Researcher: How does a small protein grip a helical surface where exposed hydrophobic side chains sit among acids and bases? The target is a bacterial nucleotide modification associated domain-containing protein.

Target sequence: MNRSNTDFHKAVLDSMHEIYIKKNADYGNSFEDQFREYGILSSIIRLDDKMKRLKQLSVNEAKVKDESIADTLLDLANYAVMTVMALEKHQKLE

Starting minibinder: GFEVEEDGIRVSYEDNKVAIKQDNGAYMSVEKVGDNYIFTLELDGVKKEKKISKEKAKIFALDLLDFLEDYPEAQEAFREAAKELGLL

The predicted pose of the binder on its target:
């Protein structure tokens, strides 16, 4: 059964949110605390790591699984959203 | 001390300091100095270093374990170092 693109996009967002809930329950607001103490540097380090991982996965096709790439992209996306959340809390987004 | 390298990430522990270095130039470390902890982040020559409480250092150690989830040998090395520092 085919999904519309809007339904599929929403389903992916829901998966991303479930990952966030799971990790947030384990570590509290460590990301936000590091952002408060160290600024955007703490976020950039996380984003760079996920991009590095994606590059490694893309070059080593013998070990690449579509699921591993997707999981890494969802982690990257969550860090980006968490950075926007931290920016809003520490300064106004107009 | 000890040192483990896995997939472009290096975890080292020596003299009450555990450090994580990445190929992309990122650096993170936790150092115990007396009753206090110093947490350092650095990327591309931009460095921030602050003294933090033991309570906050424990939370940051758990976050760094999660950061290392794709690097099981480095993660285990970090876990052992964090235990030596009293953070786990």
């Amino acid at each position: 059964m085919n999904r519309s693109n809007t339904d599929f996009h929403k389903a992916v967002l829901d998966s991303m949110h479930e990952i966030y809930i799971k990790k947030n329950a384990d570590y509290g607001n460590s990301f936000e605390d590091q952002f408060r103490e160290y600024g955007i540097l703490s976020s950039i380090i996380r984003l760079d790591d996920k991009m590095k991982r994606l590059k490694q996965l893309s070059v080593n096709e013998a070990k690449v699984k579509d699921e591993s790439i997707a999981d890494t992209l969802l982690d990257l996306a969550n860090y980006a959203v968490m950075t926007v959340m931290a920016l809003e809390k520490h300064q106004k987004l107009e | 001390g000890f040192e483990v390298e896995e997939d472009g990430i290096r975890v080292s522990y020596e003299d009450n300091k555990v450090a994580i270095k990445q190929d992309n130039g990122a650096y993170m470390s936790v150092e115990k100095v007396g009753d206090n902890y110093i947490f350092t982040l650095e990327l591309d020559g931009v460095k921030k270093e602050k003294k933090i409480s033991k309570e906050k250092a424990k939370i940051f150690a758990l976050d760094l374990l999660d950061f290392l989830e794709d690097y099981p040998e480095a993660q285990e090395a970090f876990r052992e170092a964090a235990k030596e520092l009293g953070l786990l």

Modeller: It has to cover the greasy parts without stranding charges away from water or a partner. All structures and outcomes here are computed, not measured. Each round is compared with the reference, the best design so far.

Researcher: What does Q22F/K48V do, in the binder's strands?

Modeller: Computed binding goes down sharply, with no reliable pose. Gln22 hydrogen-bonds to target Asp49, while Lys48 bonds to the backbone of target Tyr38 and rests against Tyr38 and Leu41. Neither replacement side chain can hydrogen-bond, so either loss could matter.

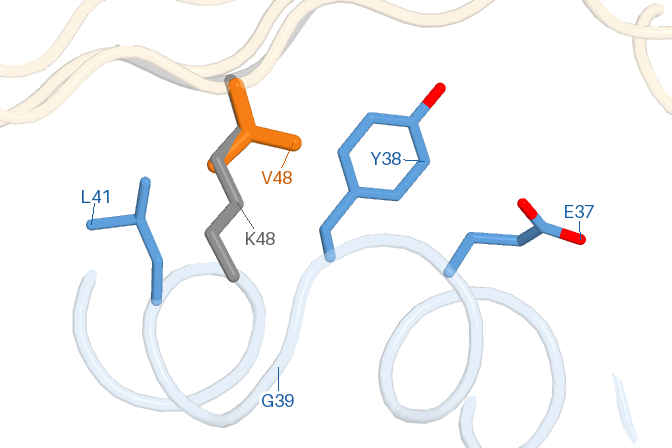
K48V near target Glu37, Tyr38 and Leu41, with the old side chain gray, the new one orange and target residues blue. In every panel, a dashed line is a polar contact in that particular model; only those that persist from model to model count as bonds in the text.

Researcher: And F60R/Y71F?

Modeller: Computed binding barely moves. In the first helix, Arg60 trades phenylalanine's packing on target Asp33 for salt bridges to Asp33 and Glu37. Loop residue 71 loses its hydrogen bonds to target Asp49 and Lys52, and binder Lys50 loses its bridge to Glu37. Gains and losses may cancel.

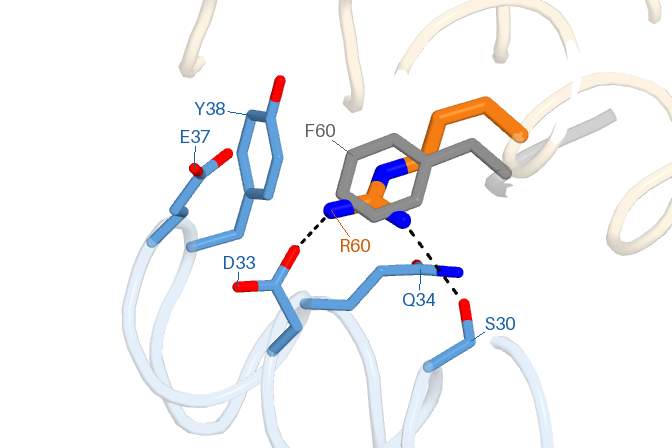
F60R beside target Ser30, Asp33, Gln34 and Glu37.

Researcher: What about V46P/L62I?

Modeller: That is expected to be a weaker binder, and its placement is uncertain. Val46 only grazes target Leu41, and Leu62 lies against target Tyr27. Proline removes a backbone NH and might distort the strand, though the pair cannot separate the causes.

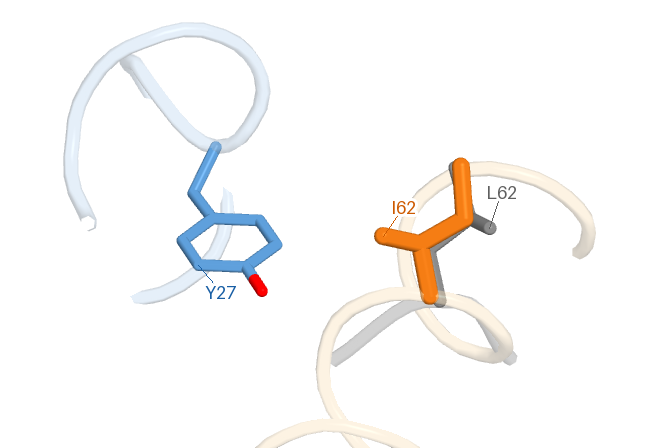
L62I beside target Tyr27.

Researcher: How does M28W/F67A fare?

Modeller: Computed binding goes down, without a dependable pose. Strand residue Met28 and helix residue Phe67 both touch target Ile45, and Phe67 also covers Arg46 and Asp49. Tryptophan may crowd this patch, or alanine may leave it bare.

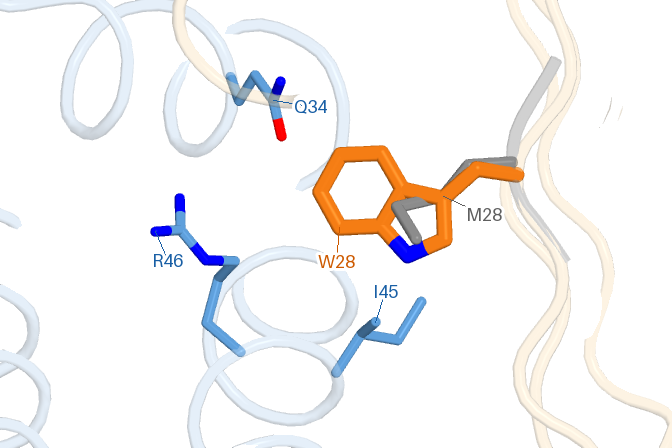
M28W near target Gln34, Ile45 and Arg46.

Researcher: And K50Y/F67I?

Modeller: It is expected to be a much weaker binder, with no trustworthy placement. On its strand, binder Lys50 salt-bridges target Glu37, bonds to its backbone and leans on Tyr38. Tyrosine lacks the charge, and isoleucine lacks Phe67's flat ring; both could contribute.

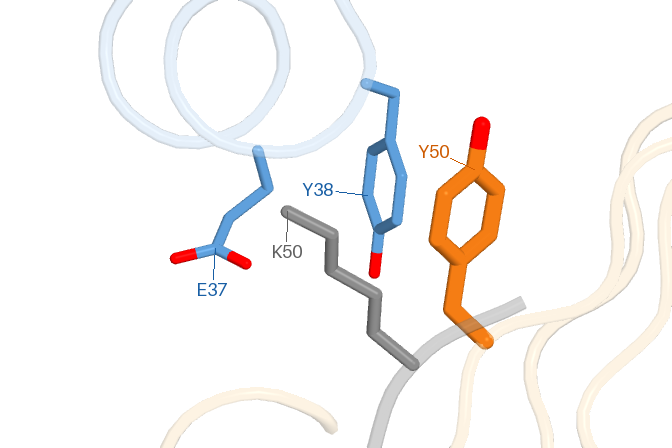
K50Y beside target Glu37 and Tyr38.

Researcher: What comes of L43I/D70V?

Modeller: Computed binding drops steeply, and the pose is unresolved. Strand residue Leu43 nestles against target Leu41, Ile44 and Ile45, while loop residue Asp70 pairs with target Lys50. Branching nearer the backbone may spoil the first fit, and valine cannot form the salt bridge.

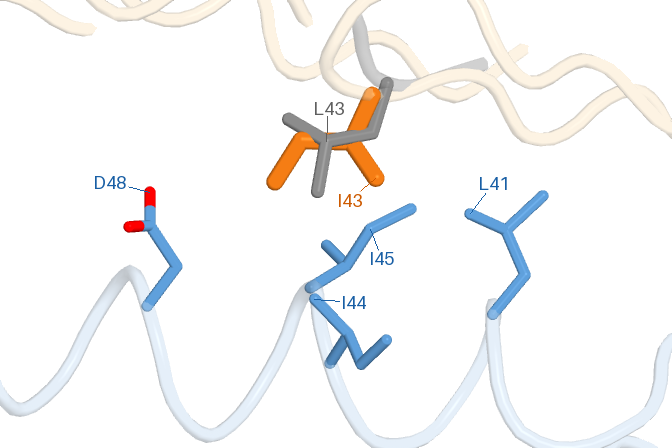
L43I near target Leu41, Ile44, Ile45 and Asp48.

Researcher: What happens with K50F/L62F?

Modeller: A weaker binder is expected, again with uncertain geometry. A second aromatic at binder position 50 gives up the charge facing target Glu37. That hints that lysine is useful, but the added bulk at 62, beside target Tyr27, could also be responsible.

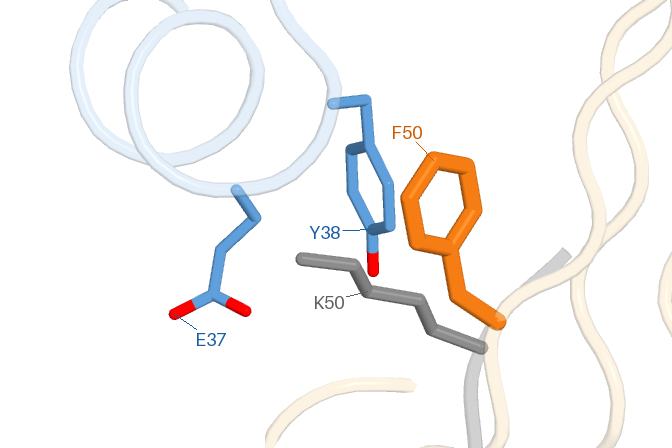
K50F beside target Glu37 and Tyr38.

Researcher: And F60I/D66N, both in the first helix?

Modeller: Computed binding is about level. Ile60 only brushes target Ser30 and Gln34, so the ring seems dispensable. Asn66 exchanges a salt bridge to target Lys23 for a hydrogen bond to Tyr27, while still resting on both.

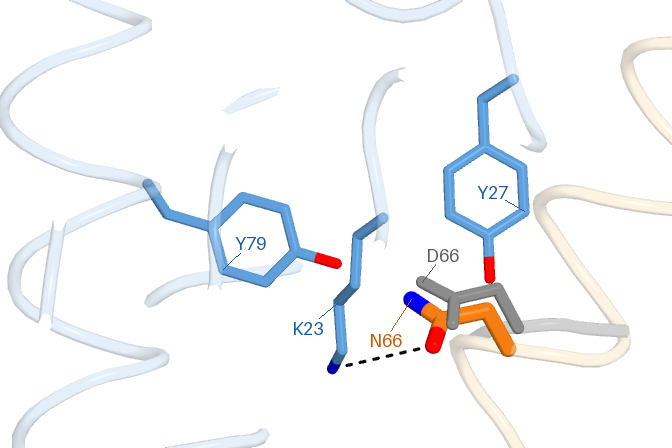
D66N near target Lys23, Tyr27 and Tyr79.

Researcher: Where does K56H/F67H land?

Modeller: Computed binding goes down, and no pose is convincing. Mostly neutral histidine is a poor substitute for helix residue Lys56 in its bridge to target Glu37, and is smaller and more polar than Phe67. Each design replacing Phe67 has lost ground, although always alongside another substitution.

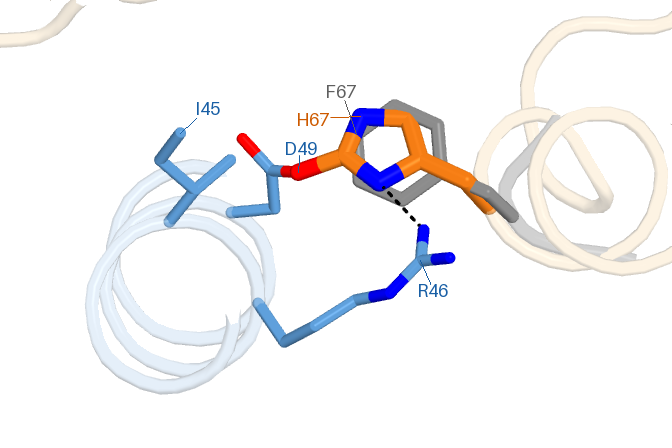
F67H near target Ile45, Arg46 and Asp49.

Researcher: What about L62I/Y71E?

Modeller: Computed binding is essentially unchanged. Ile62 still meets target Tyr27, Glu71 finds no lasting partner, and binder Asp70 switches from target Lys50 to Arg53. Since L62I is tolerated here, proline becomes the likelier explanation for the V46P/L62I result.

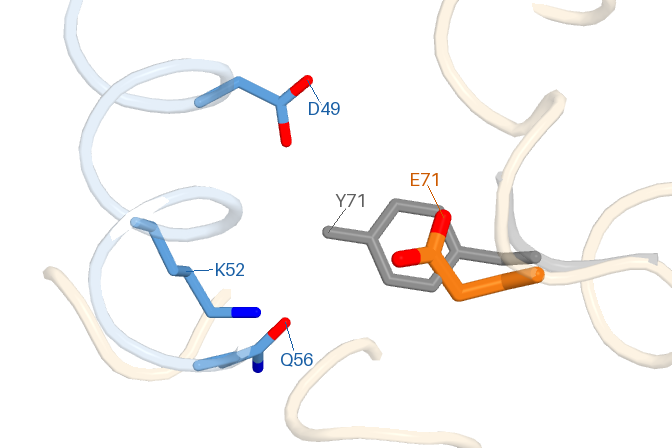
Y71E near target Asp49, Lys52 and Gln56.

Researcher: And L41Y/F60I?

Modeller: This is expected to be a weaker binder, with a doubtful pose. The binder's Leu41, on a strand, fits against target Tyr38, Ser42 and Ile45. F60I was tolerated earlier, so I suspect tyrosine is too large or polar for that space.

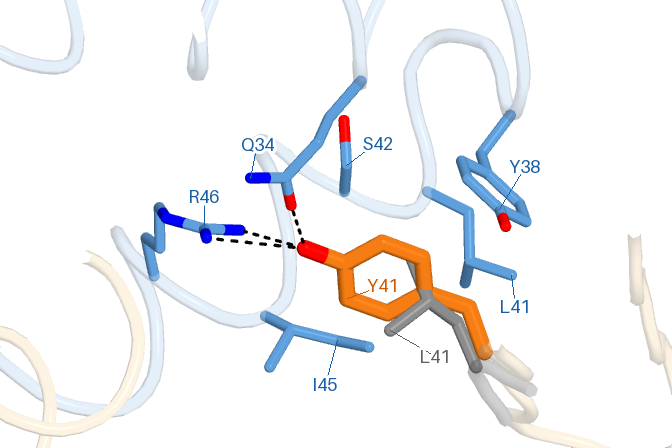
L41Y among target Tyr38, Ser42, Ile45 and Arg46.

Researcher: How about D23Q/Y71R, in the loops?

Modeller: Computed binding stays much the same. Gln23 hardly reaches target Lys52. Arg71 forms a salt bridge with target Asp49 but sits near the like charge of Arg53, which may offset it. Position 71 appears to accept very different side chains.

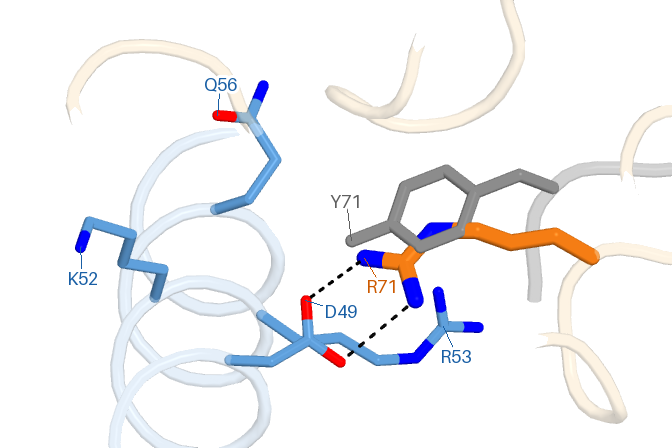
Y71R near target Asp49, Lys52, Arg53 and Gln56.

Researcher: What does D63S/D66Q do?

Modeller: It is expected to be a much stronger binder and becomes the reference. Ser63 keeps the hydrogen bond to target Gln34 and replaces a salt bridge to Arg46 with side-chain and backbone hydrogen bonds. Gln66 gives up target Lys23 but stays on Tyr27. Binder Leu41 now reaches Gln34, and Val46 settles on target Leu41. Neutral groups may cost less to bury than two carboxylates, but neither substitution is isolated.

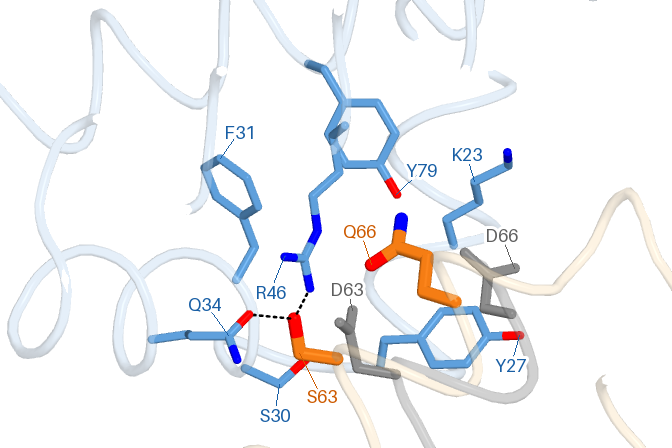
D63S/D66Q near target Lys23, Tyr27, Ser30, Gln34 and Arg46.

Researcher: On that new reference, F39L/L64F?

Modeller: Computed binding holds steady. On the strand, Leu39 preserves both the packing and the backbone hydrogen bond with target Tyr38, so a ring seems unnecessary. Phe64, like leucine, only skims target Gln34 and Arg46. Neither is kept.

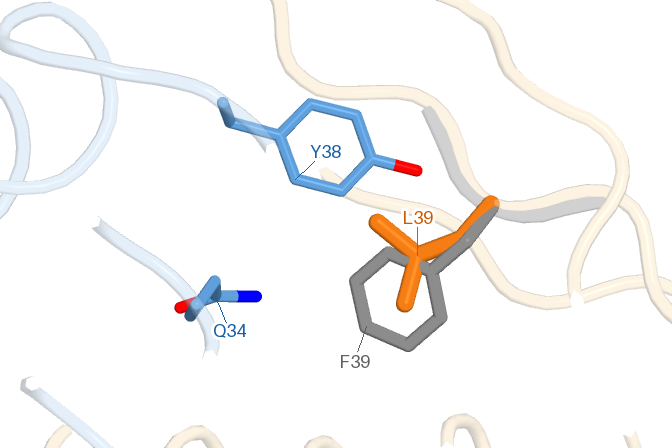
F39L beside target Gln34 and Tyr38.

Researcher: And L43F/E69D?

Modeller: Computed binding goes up, and this becomes the reference. Phe43 touches the same target residues as leucine now does, Ile44, Ile45 and Asp48, perhaps covering them more fully. In the loop, the shorter Asp69 keeps the salt bridge to target Lys23 and the hydrogen bond to Tyr27, while no longer sitting close to target Asp26. Binder Leu65 also gains contact with Tyr27. Better packing, less repulsion or both could explain it.

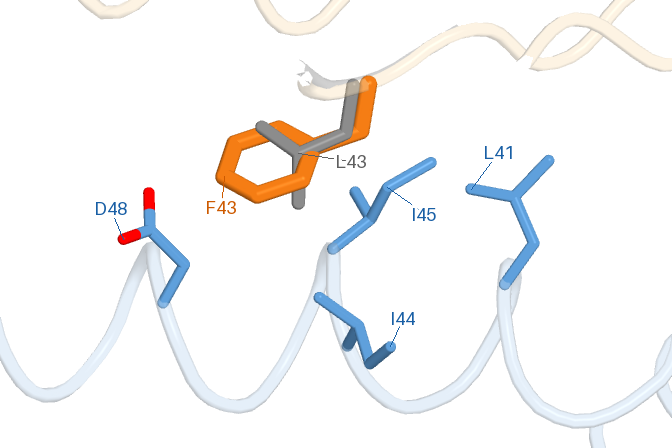
L43F near target Leu41, Ile44, Ile45 and Asp48.

Researcher: What about I9V/N24R?

Modeller: There is no appreciable change in computed binding, so the reference stays. Strand position 9 has no stable target contact either way. Loop residue Arg24 hydrogen-bonds to target Lys52 through the backbone, which needs no particular side chain.

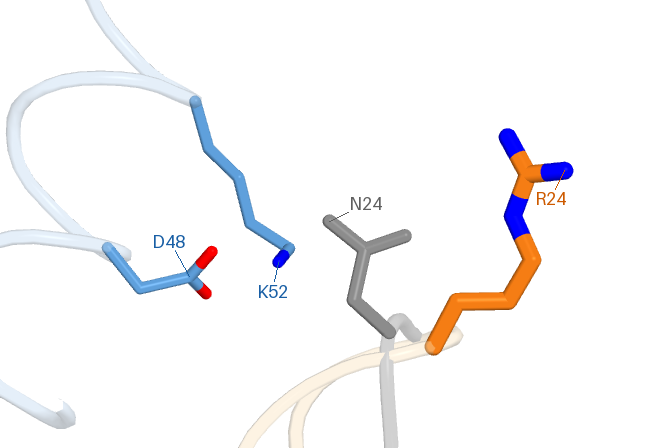
N24R near target Asp48 and Lys52.

Researcher: Which design comes out best overall?

Modeller: The one carrying L43F/D63S/D66Q/E69D. It is expected to be a much stronger binder than the start, and its interface is predicted with confidence.

Final sequence: GFEVEEDGIRVSYEDNKVAIKQDNGAYMSVEKVGDNYIFTLEFDGVKKEKKISKEKAKIFALSLLQFLDDYPEAQEAFREAAKELGLL

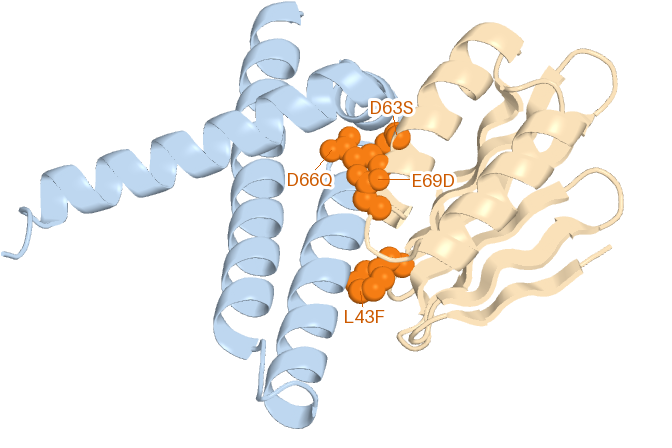
The whole final complex, with the target pale blue, the binder pale orange and side chains that differ from the start as orange spheres.

Researcher: So what does this target want from a binder?

Modeller: The predictions favor hydrophobic cover around target Tyr38, Leu41, Ile44 and Ile45, from binder Met28, phenylalanine or leucine at 39, Leu41 and Phe43, with Phe67 over target Arg46 and Asp49. They favor a small neutral hydrogen-bonder at binder 63, facing Gln34 and Arg46, together with glutamine at 66 against Tyr27.

Around that core, the favored design pairs binder Lys50 and Lys56 with target Glu37, Asp69 with target Lys23, and Asp70 with target Lys50 and Arg53. Binder Gln22 and Lys48 add hydrogen bonds, while positions 60 and 71 look permissive.

The predictions argue against keeping both acids at binder 63 and 66, and against proline at 46, tyrosine at 41, replacing Phe67, or swapping those polar partners for hydrophobic residues. Because every substitution comes in a pair, these preferences for individual positions remain inferences.